The target is a bacterial rhodanese domain-containing protein.

Target sequence: MKKVIELTPEQANEKIQQNNQVLFLDVRSCVEYKFVGHAVGSILVPWMDDPEWEVNPRFCHTVSALLVDRFDPLDAEIILICRSGSRSLDAGNALLKKGFKNISHITTGFEGHLDALKQRGNLDGWCYDDLPWEQC

Starting nanobody, numbered sequentially like the target: EVQLVESGGGLVQPGGSLRLSCAASGYKRSIQTGGWYRQAPGKGREFVAAILGRRKKNYADSVKGRFTISRDNSKNTVYLQMNSLRAEDTAVYYCAAFSSDGPERIYWGQGTQVTVSS

The two are predicted to dock like this:
Amino acid sequence: MKKVIELTPEQANEKIQQNNQVLFLDVRSCVEYKFVGHAVGSILVPWMDDPEWEVNPRFCHTVSALLVDRFDPLDAEIILICRSGSRSLDAGNALLKKGFKNISHITTGFEGHLDALKQRGNLDGWCYDDLPWEQC
Amino acid sequence: EVQLVESGGGLVQPGGSLRLSCAASGYKRSIQTGGWYRQAPGKGREFVAAILGRRKKNYADSVKGRFTISRDNSKNTVYLQMNSLRAEDTAVYYCAAFSSDGPERIYWGQGTQVTVSS
């Protein structure tokens, strides 16, 4: 059984910069992507979003359409990011179940895990590692 | 119920300064990200500034060097210091906040008008 490949933010960023066949997907909500900010080069495909806040039944279809439009589907690497790794793992597993083959996710996410003071960005994550990010 | 209330808007001459405040009430969780968007007449809402966690700040290119975002966690308040104001800064300014945990929900204020005019 294939598993979602685990990457650090630095490993993922290196792959993205060295390979133009990487599909880099942010699976957070639209408001997280736009307001909180997102990794440079990521494309938003929400796993869950307002107002329903339920798993997007079209998620795998949307990802498939992006691959056909932009990449060689057999060679494409898909790298997923969410807030702190949970949604990206779930989204990655859904893609594997649908027959996608080369799926990685960033285990610490964009904002990282909660610290003892219930704040993010102080332990791990894309932003903690000072990797390139922007807001819309 | 969580509420965000903006204040500090008004009419100011070009080159002037304003300080916007966004006070959060009814919060059960810490604010993780506080920020500001603005909307000028006939335009879409655009990003102005955000503060992520304790120290990561980001600004739209159009306001870098003139605006400073900050927060005071003891008052559960986010601020936008706006200096060297220009006519192009005229807009309704909206505060937004995002929590540190739980379901990912954003809260918006109702907006405060900033008008820069001679």
């Amino acid at each position: 059984m294939k598993k979602v490949i685990e990457l650090t933010p630095e490993q993922a960023n290196e792959k993205i910069q060295q390979n133009n066949q990487v599909l880099f997907l942010d699976v957070r909500s639209c408001v997280e992507y736009k307001f909180v900010g997102h990794a440079v080069g990521s494309i938003l495909v929400p796993w869950m979003d307002d107002p329903e806040w339920e798993v997007n039944p079209r998620f795998c279809h949307t990802v498939s359409a992006l691959l056909v439009d932009r990449f060689d589907p057999l060679d494409a690497e898909i790298i997923l990011i969410c807030r702190s790794g949970s949604r990206s793992l779930d989204a990655g597993n859904a893609l594997l179940k649908k027959g996608f083959k080369n799926i990685s996710h960033i285990t610490t996410g964009f904002e990282g895990h909660l610290d003892a003071l219930k704040q993010r960005g102080n332990l791990d994550g894309w932003c903690y590692d000072d990797l390139p990010w922007e807001q819309c | 119920e969580v509420q965000l209330v903006e204040s500090g808007g008004g009419l100011v001459q070009p080159g002037g300064s304003l300080r916007l405040s966004c006070a959060a009430s009814g919060y059960k969780r810490s604010i993780q990200t506080g920020g500001w968007y603005r909307q000028a007449p006939g335009k879409g809402r655009e990003f102005v500034a955000a503060i992520l966690g304790r120290r990561k700040k980001n600004y739209a290119d159009s306001v870098k060097g003139r605006f400073t975002i900050s927060r005071d966690n003891s008052k559960n308040t986010v601020y936008l210091q706006m200096n060297s104001l220009r006519a192009e800064d005229t807009a309704v300014y909206y505060c937004a906040a995002f929590s540190s945990d739980g379901p990912e929900r954003i809260y918006w204020g109702q907006g405060t008008q900033v008008t820069v005019s001679s």

Structures and outcomes alike were computed rather than measured, with each effect judged by comparing how predicted interfaces scored.

## Variant 1: positions 35 and 104

The binder took two swaps, G to E at position 35 in CDR1 and E to N at position 104 in CDR3. Predicted affinity was far lower than for the starting design, which remained the baseline.

G35 had only grazed the target's F35, and glutamate would bring bulk and charge beside that aromatic ring. E104 had lain against the target's E32, W53 and R87 and formed a salt bridge with its R83. Asparagine would relieve the like-charge pairing with E32 but give up the bridge. The variant had no reliable placement on the target, so these explanations are inferences from the old contacts.

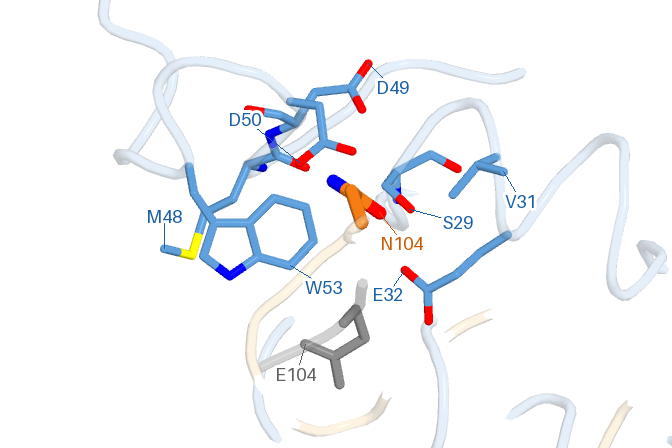
E to N at position 104, with the variant laid onto the earlier pose, showing the old side chain in gray, the new in orange and target residues including E32 and W53 in blue. These views use one predicted model apiece and draw its polar contacts as dashes; a bond that most other predictions lack is treated as absent in the text.

## Variant 2: positions 31 and 98

With I to L at position 31 in CDR1 and F to Y at position 98 in CDR3, the design scored below the baseline.

I31 had made only slight contact with the target's Q119, whereas F98 had nestled among its E32, F35, V36 and R83. Tyrosine adds a hydroxyl that needs both room and a hydrogen-bond partner, and it may have lacked either here. The binding pose was uncertain, and neither swap could be singled out.

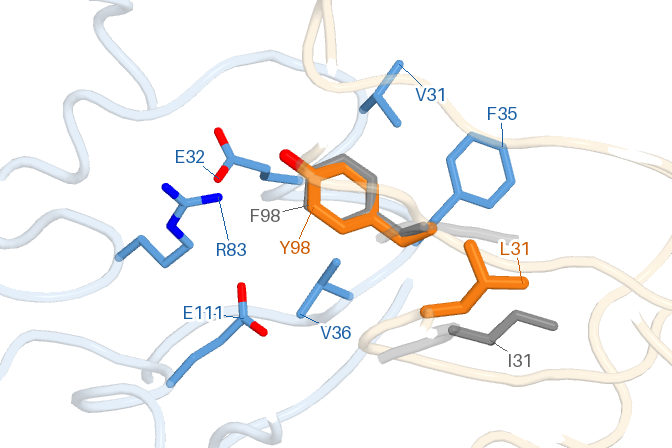
F to Y at position 98 and I to L at position 31, with target residues including E32, F35, V36 and R83.

## Variant 3: positions 53 and 54

Two swaps in CDR2, G to E at position 53 and R to K at position 54, gave much lower predicted affinity and no dependable pose.

G53 had skimmed the target's Q119 and R120. Glycine allows backbone turns that other residues resist, so glutamate may have strained the loop despite the positive charge nearby. Lysine kept the charge of R54 but might not have reproduced its hydrogen bond to the target's N122.

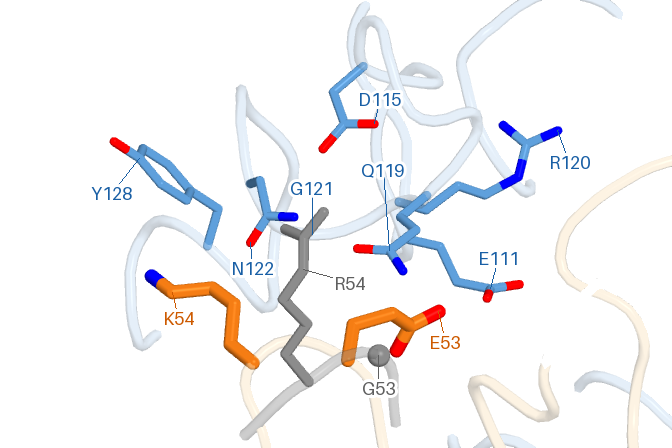
R to K at position 54 and G to E at position 53, with target residues including Q119, R120 and N122.

## Variant 4: positions 29, 52 and 98

This variant combined R to Y at position 29 in CDR1, L to M at position 52 in CDR2 and F to L at position 98 in CDR3. It scored above the baseline and replaced it.

L52 had touched the target's E111 and C127. M52 kept both and also reached V36, F110 and W133, suggesting that a longer, flexible side chain suited this largely hydrophobic patch. The smaller L98 retained only the target's F35, and position 29 had no consistent contact before or after. Elsewhere, the binder's D101 gained a salt bridge with the target's R120, while R54 lost its hydrogen bond. Methionine offers the most visible explanation, but it was not tested alone.

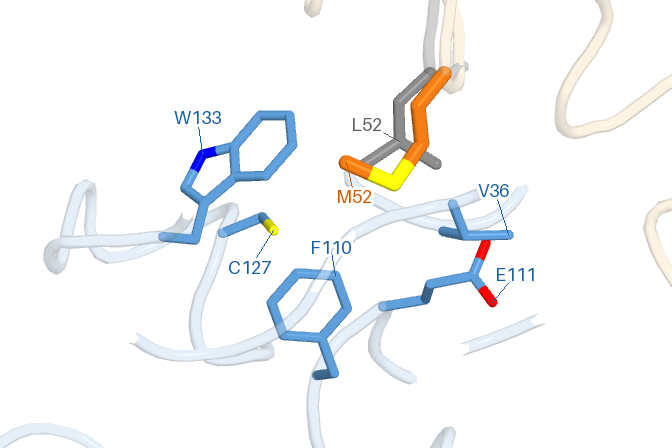
L to M at position 52, with the target's V36, F110, E111, C127 and W133.

## Variant 5: positions 29, 30 and 100

Predicted affinity was far lower after Y to L at position 29 and S to Q at position 30, both in CDR1, together with S to D at position 100 in CDR3.

Y29 had no regular partner, but both serines did. S30 had hydrogen-bonded to the target's Q119. S100 had bonded to the backbone of the target's K118 and, through its own backbone, to R120. Larger side chains may have upset these close-range bonds, although no trustworthy pose emerged to show it.

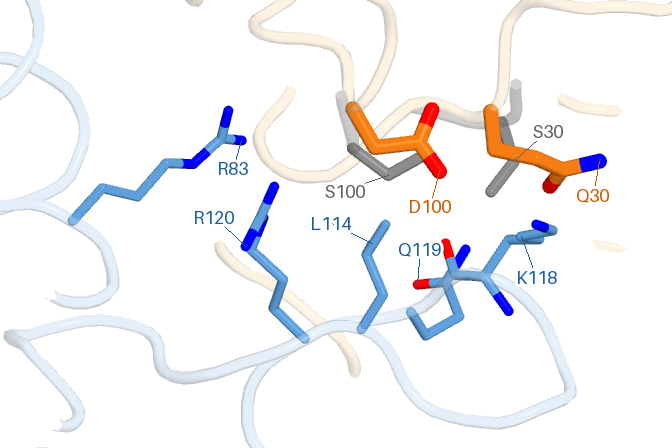
S to D at position 100 and S to Q at position 30, with target residues including K118, Q119 and R120.

## Variant 6: positions 34, 50 and 52

The swaps were G to W at position 34 in CDR1, and A to W at position 50 and M to L at position 52 in CDR2. The result scored far below the baseline, with its placement unresolved.

G34 and A50 had both brushed the target's F35, and A50 also its Q135. Two tryptophans probably demanded more space than these sites offered. Leucine at 52 may have given up methionine's reach, but it had been compatible with a defined interface in the starting design, making crowding the likelier cause.

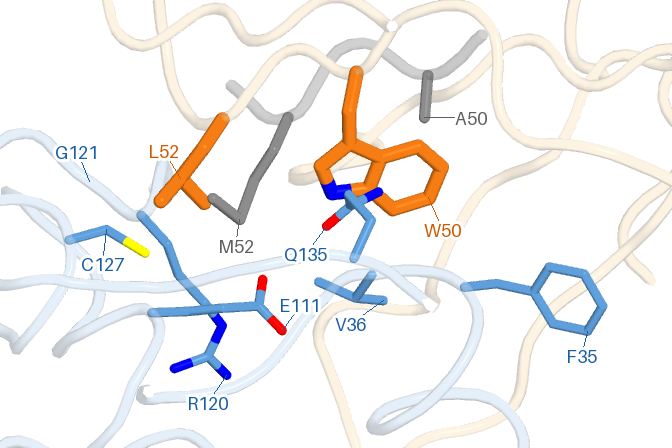
M to L at position 52 and A to W at position 50, with target residues including F35, V36, C127 and Q135.

## Variant 7: positions 33 and 97

Pairing T to M at position 33 in CDR1 with A to I at position 97 in CDR3 left predicted affinity much lower.

T33 had rested against the target's F35 and V36, and A97 had been at the fringe of F35. Both replacements were larger and more hydrophobic, which can suit a nonpolar surface only if there is room. The lack of a convincing pose suggests that there may have been little.

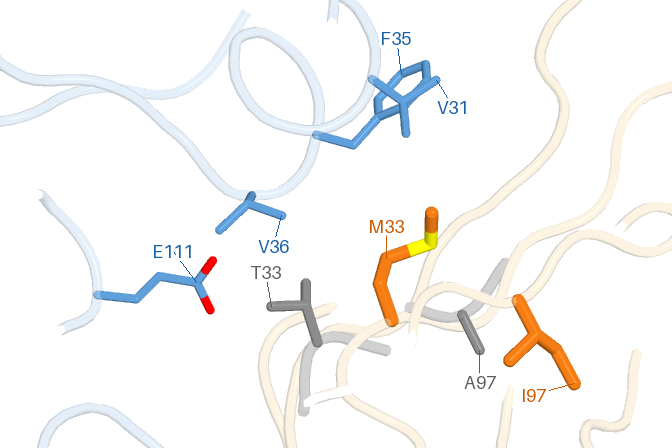
T to M at position 33 and A to I at position 97, with the target's V31, F35, V36 and E111.

## Variant 8: positions 33, 35 and 100

Here CDR1 took T to N at position 33 and G to F at position 35, while CDR3 took S to Y at position 100. The design scored well below the baseline, by a large margin, and could not be placed with confidence.

Asparagine would present a more polar group than T33 to the target's F35 and V36. The two aromatic rings replaced very small residues, one beside the target's F35 and one bonded to its K118 and R120. Poor fit was plausible at all three sites.

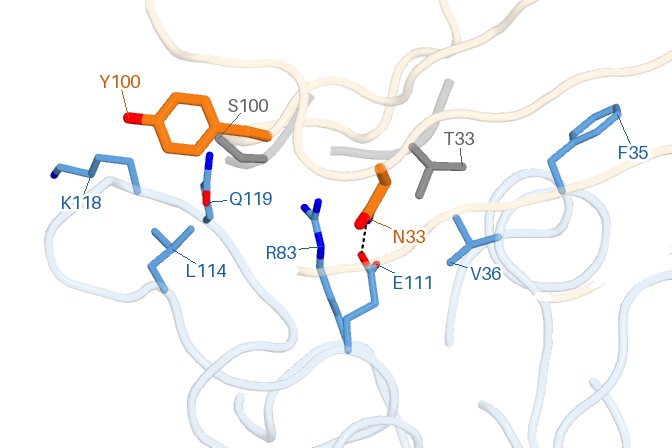
S to Y at position 100 and T to N at position 33, with target residues including F35, V36, L114 and K118.

## Variant 9: positions 50 and 101

A to Q at position 50 in CDR2 came with D to N at position 101 in CDR3. Predicted affinity was higher, and this variant became the baseline.

Where alanine had hardly reached the target, Q50 hydrogen-bonded to the backbone of its F35 and V36 and lay against Q135. A slender side chain thus seemed to fit where tryptophan may not have. N101 stayed against the target's L114 and exchanged the salt bridge with R120 for a hydrogen bond, so a negative charge appeared dispensable there. The binder's N58 lost its hydrogen bond to the target's Q135. How the two swaps shared the gain is unknown.

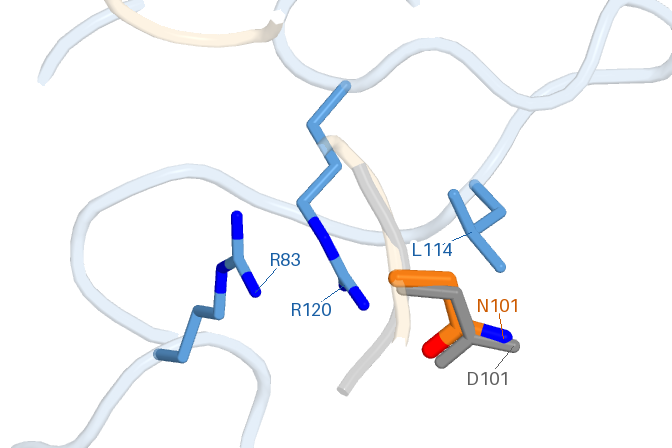
D to N at position 101, with the target's R83, L114 and R120.

## Variant 10: positions 33, 50 and 58

A variant carrying T to I at position 33 in CDR1, plus Q to V at position 50 and N to V at position 58 in CDR2, scored far below the baseline.

Valine could neither make the hydrogen bonds of Q50 nor match its reach. Isoleucine kept the branching of T33 but added bulk beside the target's F35 and V36, and removed the hydroxyl. N58 had been only lightly touching the target's W133 and Q135. With no credible pose, the individual effects stayed unclear.

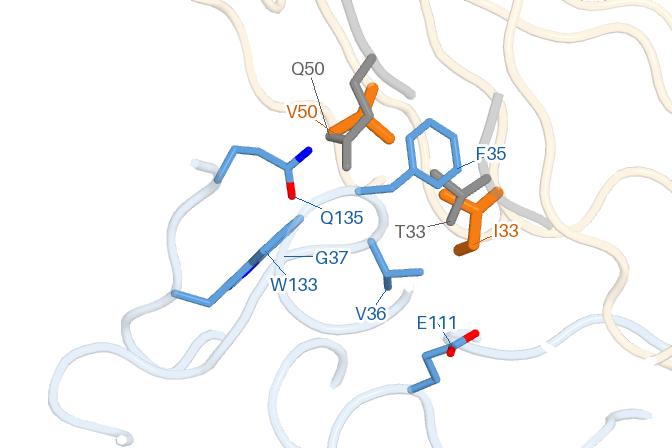
Q to V at position 50 and T to I at position 33, with target residues including F35, V36, W133 and Q135.

## Variant 11: positions 32, 99 and 100

Q to L at position 32 in CDR1 was joined by S to Y at position 99 and S to N at position 100 in CDR3. Predicted affinity was far lower, and the pose was again uncertain.

Leucine could not replace the hydrogen bond from Q32 to the backbone of the target's R120. S99 had bonded to the target's R83 through its own backbone, which tyrosine could do in principle, but enlarging both serines may have displaced the loop.

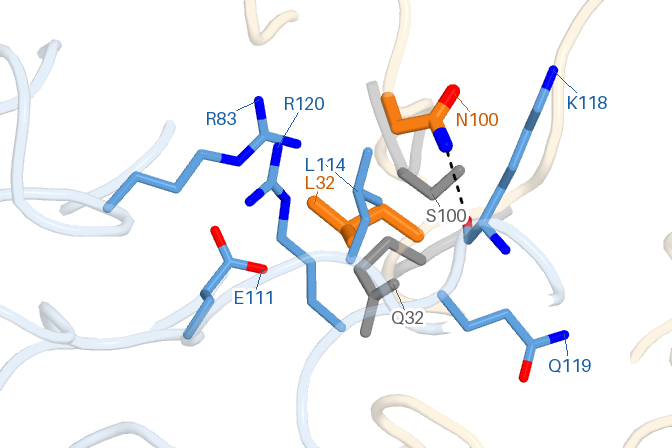
Q to L at position 32 and S to N at position 100, with target residues including R83, K118 and R120.

## Variant 12: positions 100 and 101

Within CDR3, S to D at position 100 and N to E at position 101 produced a design that scored below the baseline.

Acidic residues might seem natural partners for the target's R83 and R120, yet neither formed a salt bridge. D100 lost both of the serine's hydrogen bonds and only grazed the target's R83, L114 and R120. E101 gave up L114 and R120 for a faint contact with R83. The binder's Q32 and T33 gained hydrogen bonds, but its M52 slipped away from the target's V36 and W133. Precise fit apparently mattered more than complementary charge.

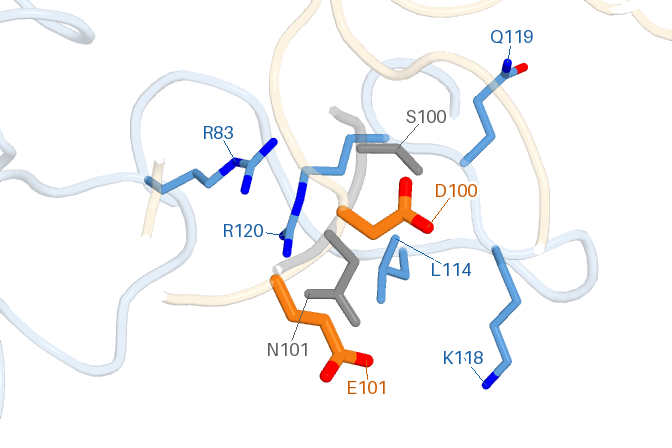
S to D at position 100 and N to E at position 101, with target residues including R83, L114 and R120.

## Variant 13: positions 50 and 106

With Q to M at position 50 in CDR2 and I to L at position 106 in CDR3, predicted affinity was higher. Both swaps passed into the new baseline.

M50 gave up glutamine's hydrogen bonds but lay against the target's V36, W133 and Q135, sharing the first two with the binder's M52. Nonpolar contact may have been worth more here than the lost bonds. L106 touched the target's V31 and F35 just as isoleucine had. In addition, the binder's K56 gained contact with the target's C127, and N58 recovered its hydrogen bond to Q135.

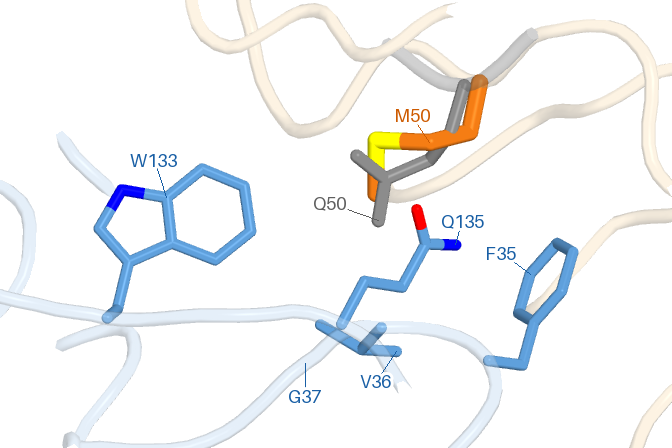
Q to M at position 50, with target residues including V36, W133 and Q135.

## Variant 14: positions 32 and 50

The next pair, Q to S at position 32 in CDR1 and M to Q at position 50 in CDR2, scored below the baseline.

The shorter S32 hydrogen-bonded to the target's R83 and no longer held R120. Q50 regained its bonds to the backbone of the target's F35 and V36 but lost methionine's contact with W133, while the binder's K56 drew away from the target's C127. This was consistent with a preference for methionine at 50, though the swap at 32 could also explain the decline.

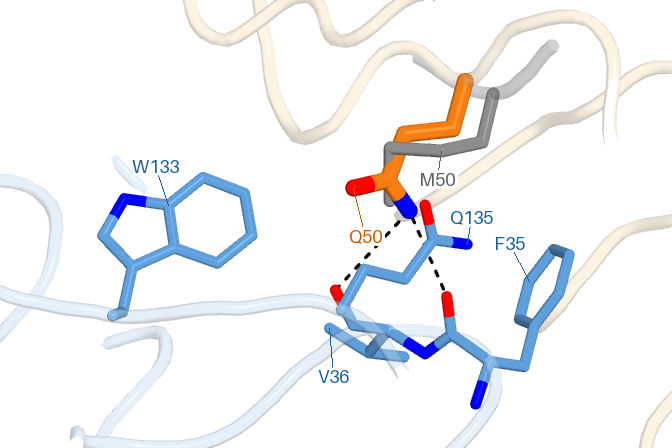
M to Q at position 50, with the target's F35, V36, W133 and Q135.

## Variant 15: positions 31 and 56

After I to P at position 31 in CDR1 and K to I at position 56 in CDR2, predicted affinity was lower than the baseline's.

I31 had by then formed a backbone hydrogen bond to the target's Q119. Proline, which restricts the backbone and has no amide hydrogen, made no lasting contact. Neighboring S30 also lost its bond to Q119, although the binder's N73 gained one. I56 kept the target's C127 and W133 and added G121, but could not form lysine's salt bridge with D130. The binder's M52 also lost the target's F110 and W133. Either swap could have contributed.

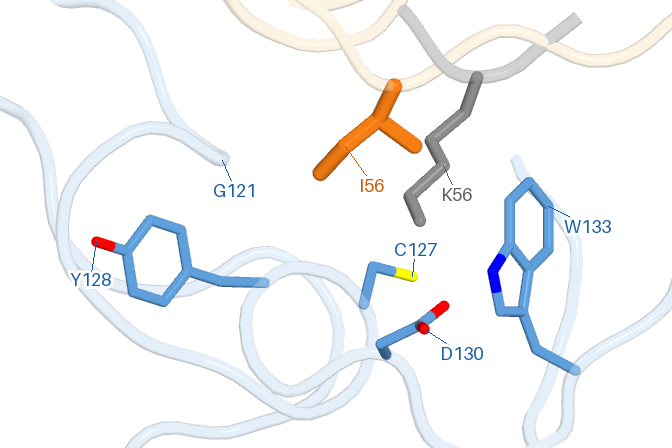
K to I at position 56, with target residues including G121, C127, D130 and W133.

## The best design and what the target favors

Variant 13 was the best overall, with a confidently modelled interface and predicted affinity far higher than at the start. It carried Y29, M50, M52, L98, N101 and L106 in place of the original residues.

Final sequence: EVQLVESGGGLVQPGGSLRLSCAASGYKYSIQTGGWYRQAPGKGREFVAMIMGRRKKNYADSVKGRFTISRDNSKNTVYLQMNSLRAEDTAVYYCAALSSNGPERLYWGQGTQVTVSS

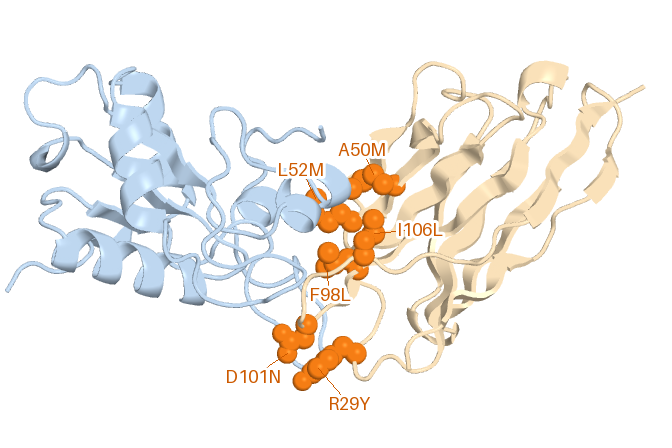
The final complex, with the target in pale blue, the binder in pale orange and side chains that differ from the start as orange spheres.

The predictions favor close, mostly nonpolar contact around the target's F35, supplied by the binder's T33, Y37, A96, L98 and L106. Next to it, they favor long, flexible hydrophobic side chains at binder positions 50 and 52, where methionines together covered the target's V36, F110, C127, W133 and Q135.

Along the target's K118 to R120, they favor the hydrogen bonds of the binder's S30, Q32 and S100 and the backbone of I31. The best design also had three charged anchors, with the binder's K56 paired to the target's D130, E104 to R83 and R87, and R105 to D50.

Since swaps always came in groups, the cautions for single positions are tentative. The predictions argue against added bulk at binder positions 33 to 35, 53, 97, 99 and 100, against giving up the salt bridges at 56 and 104, and against adding acidic residues merely because the target has arginines nearby.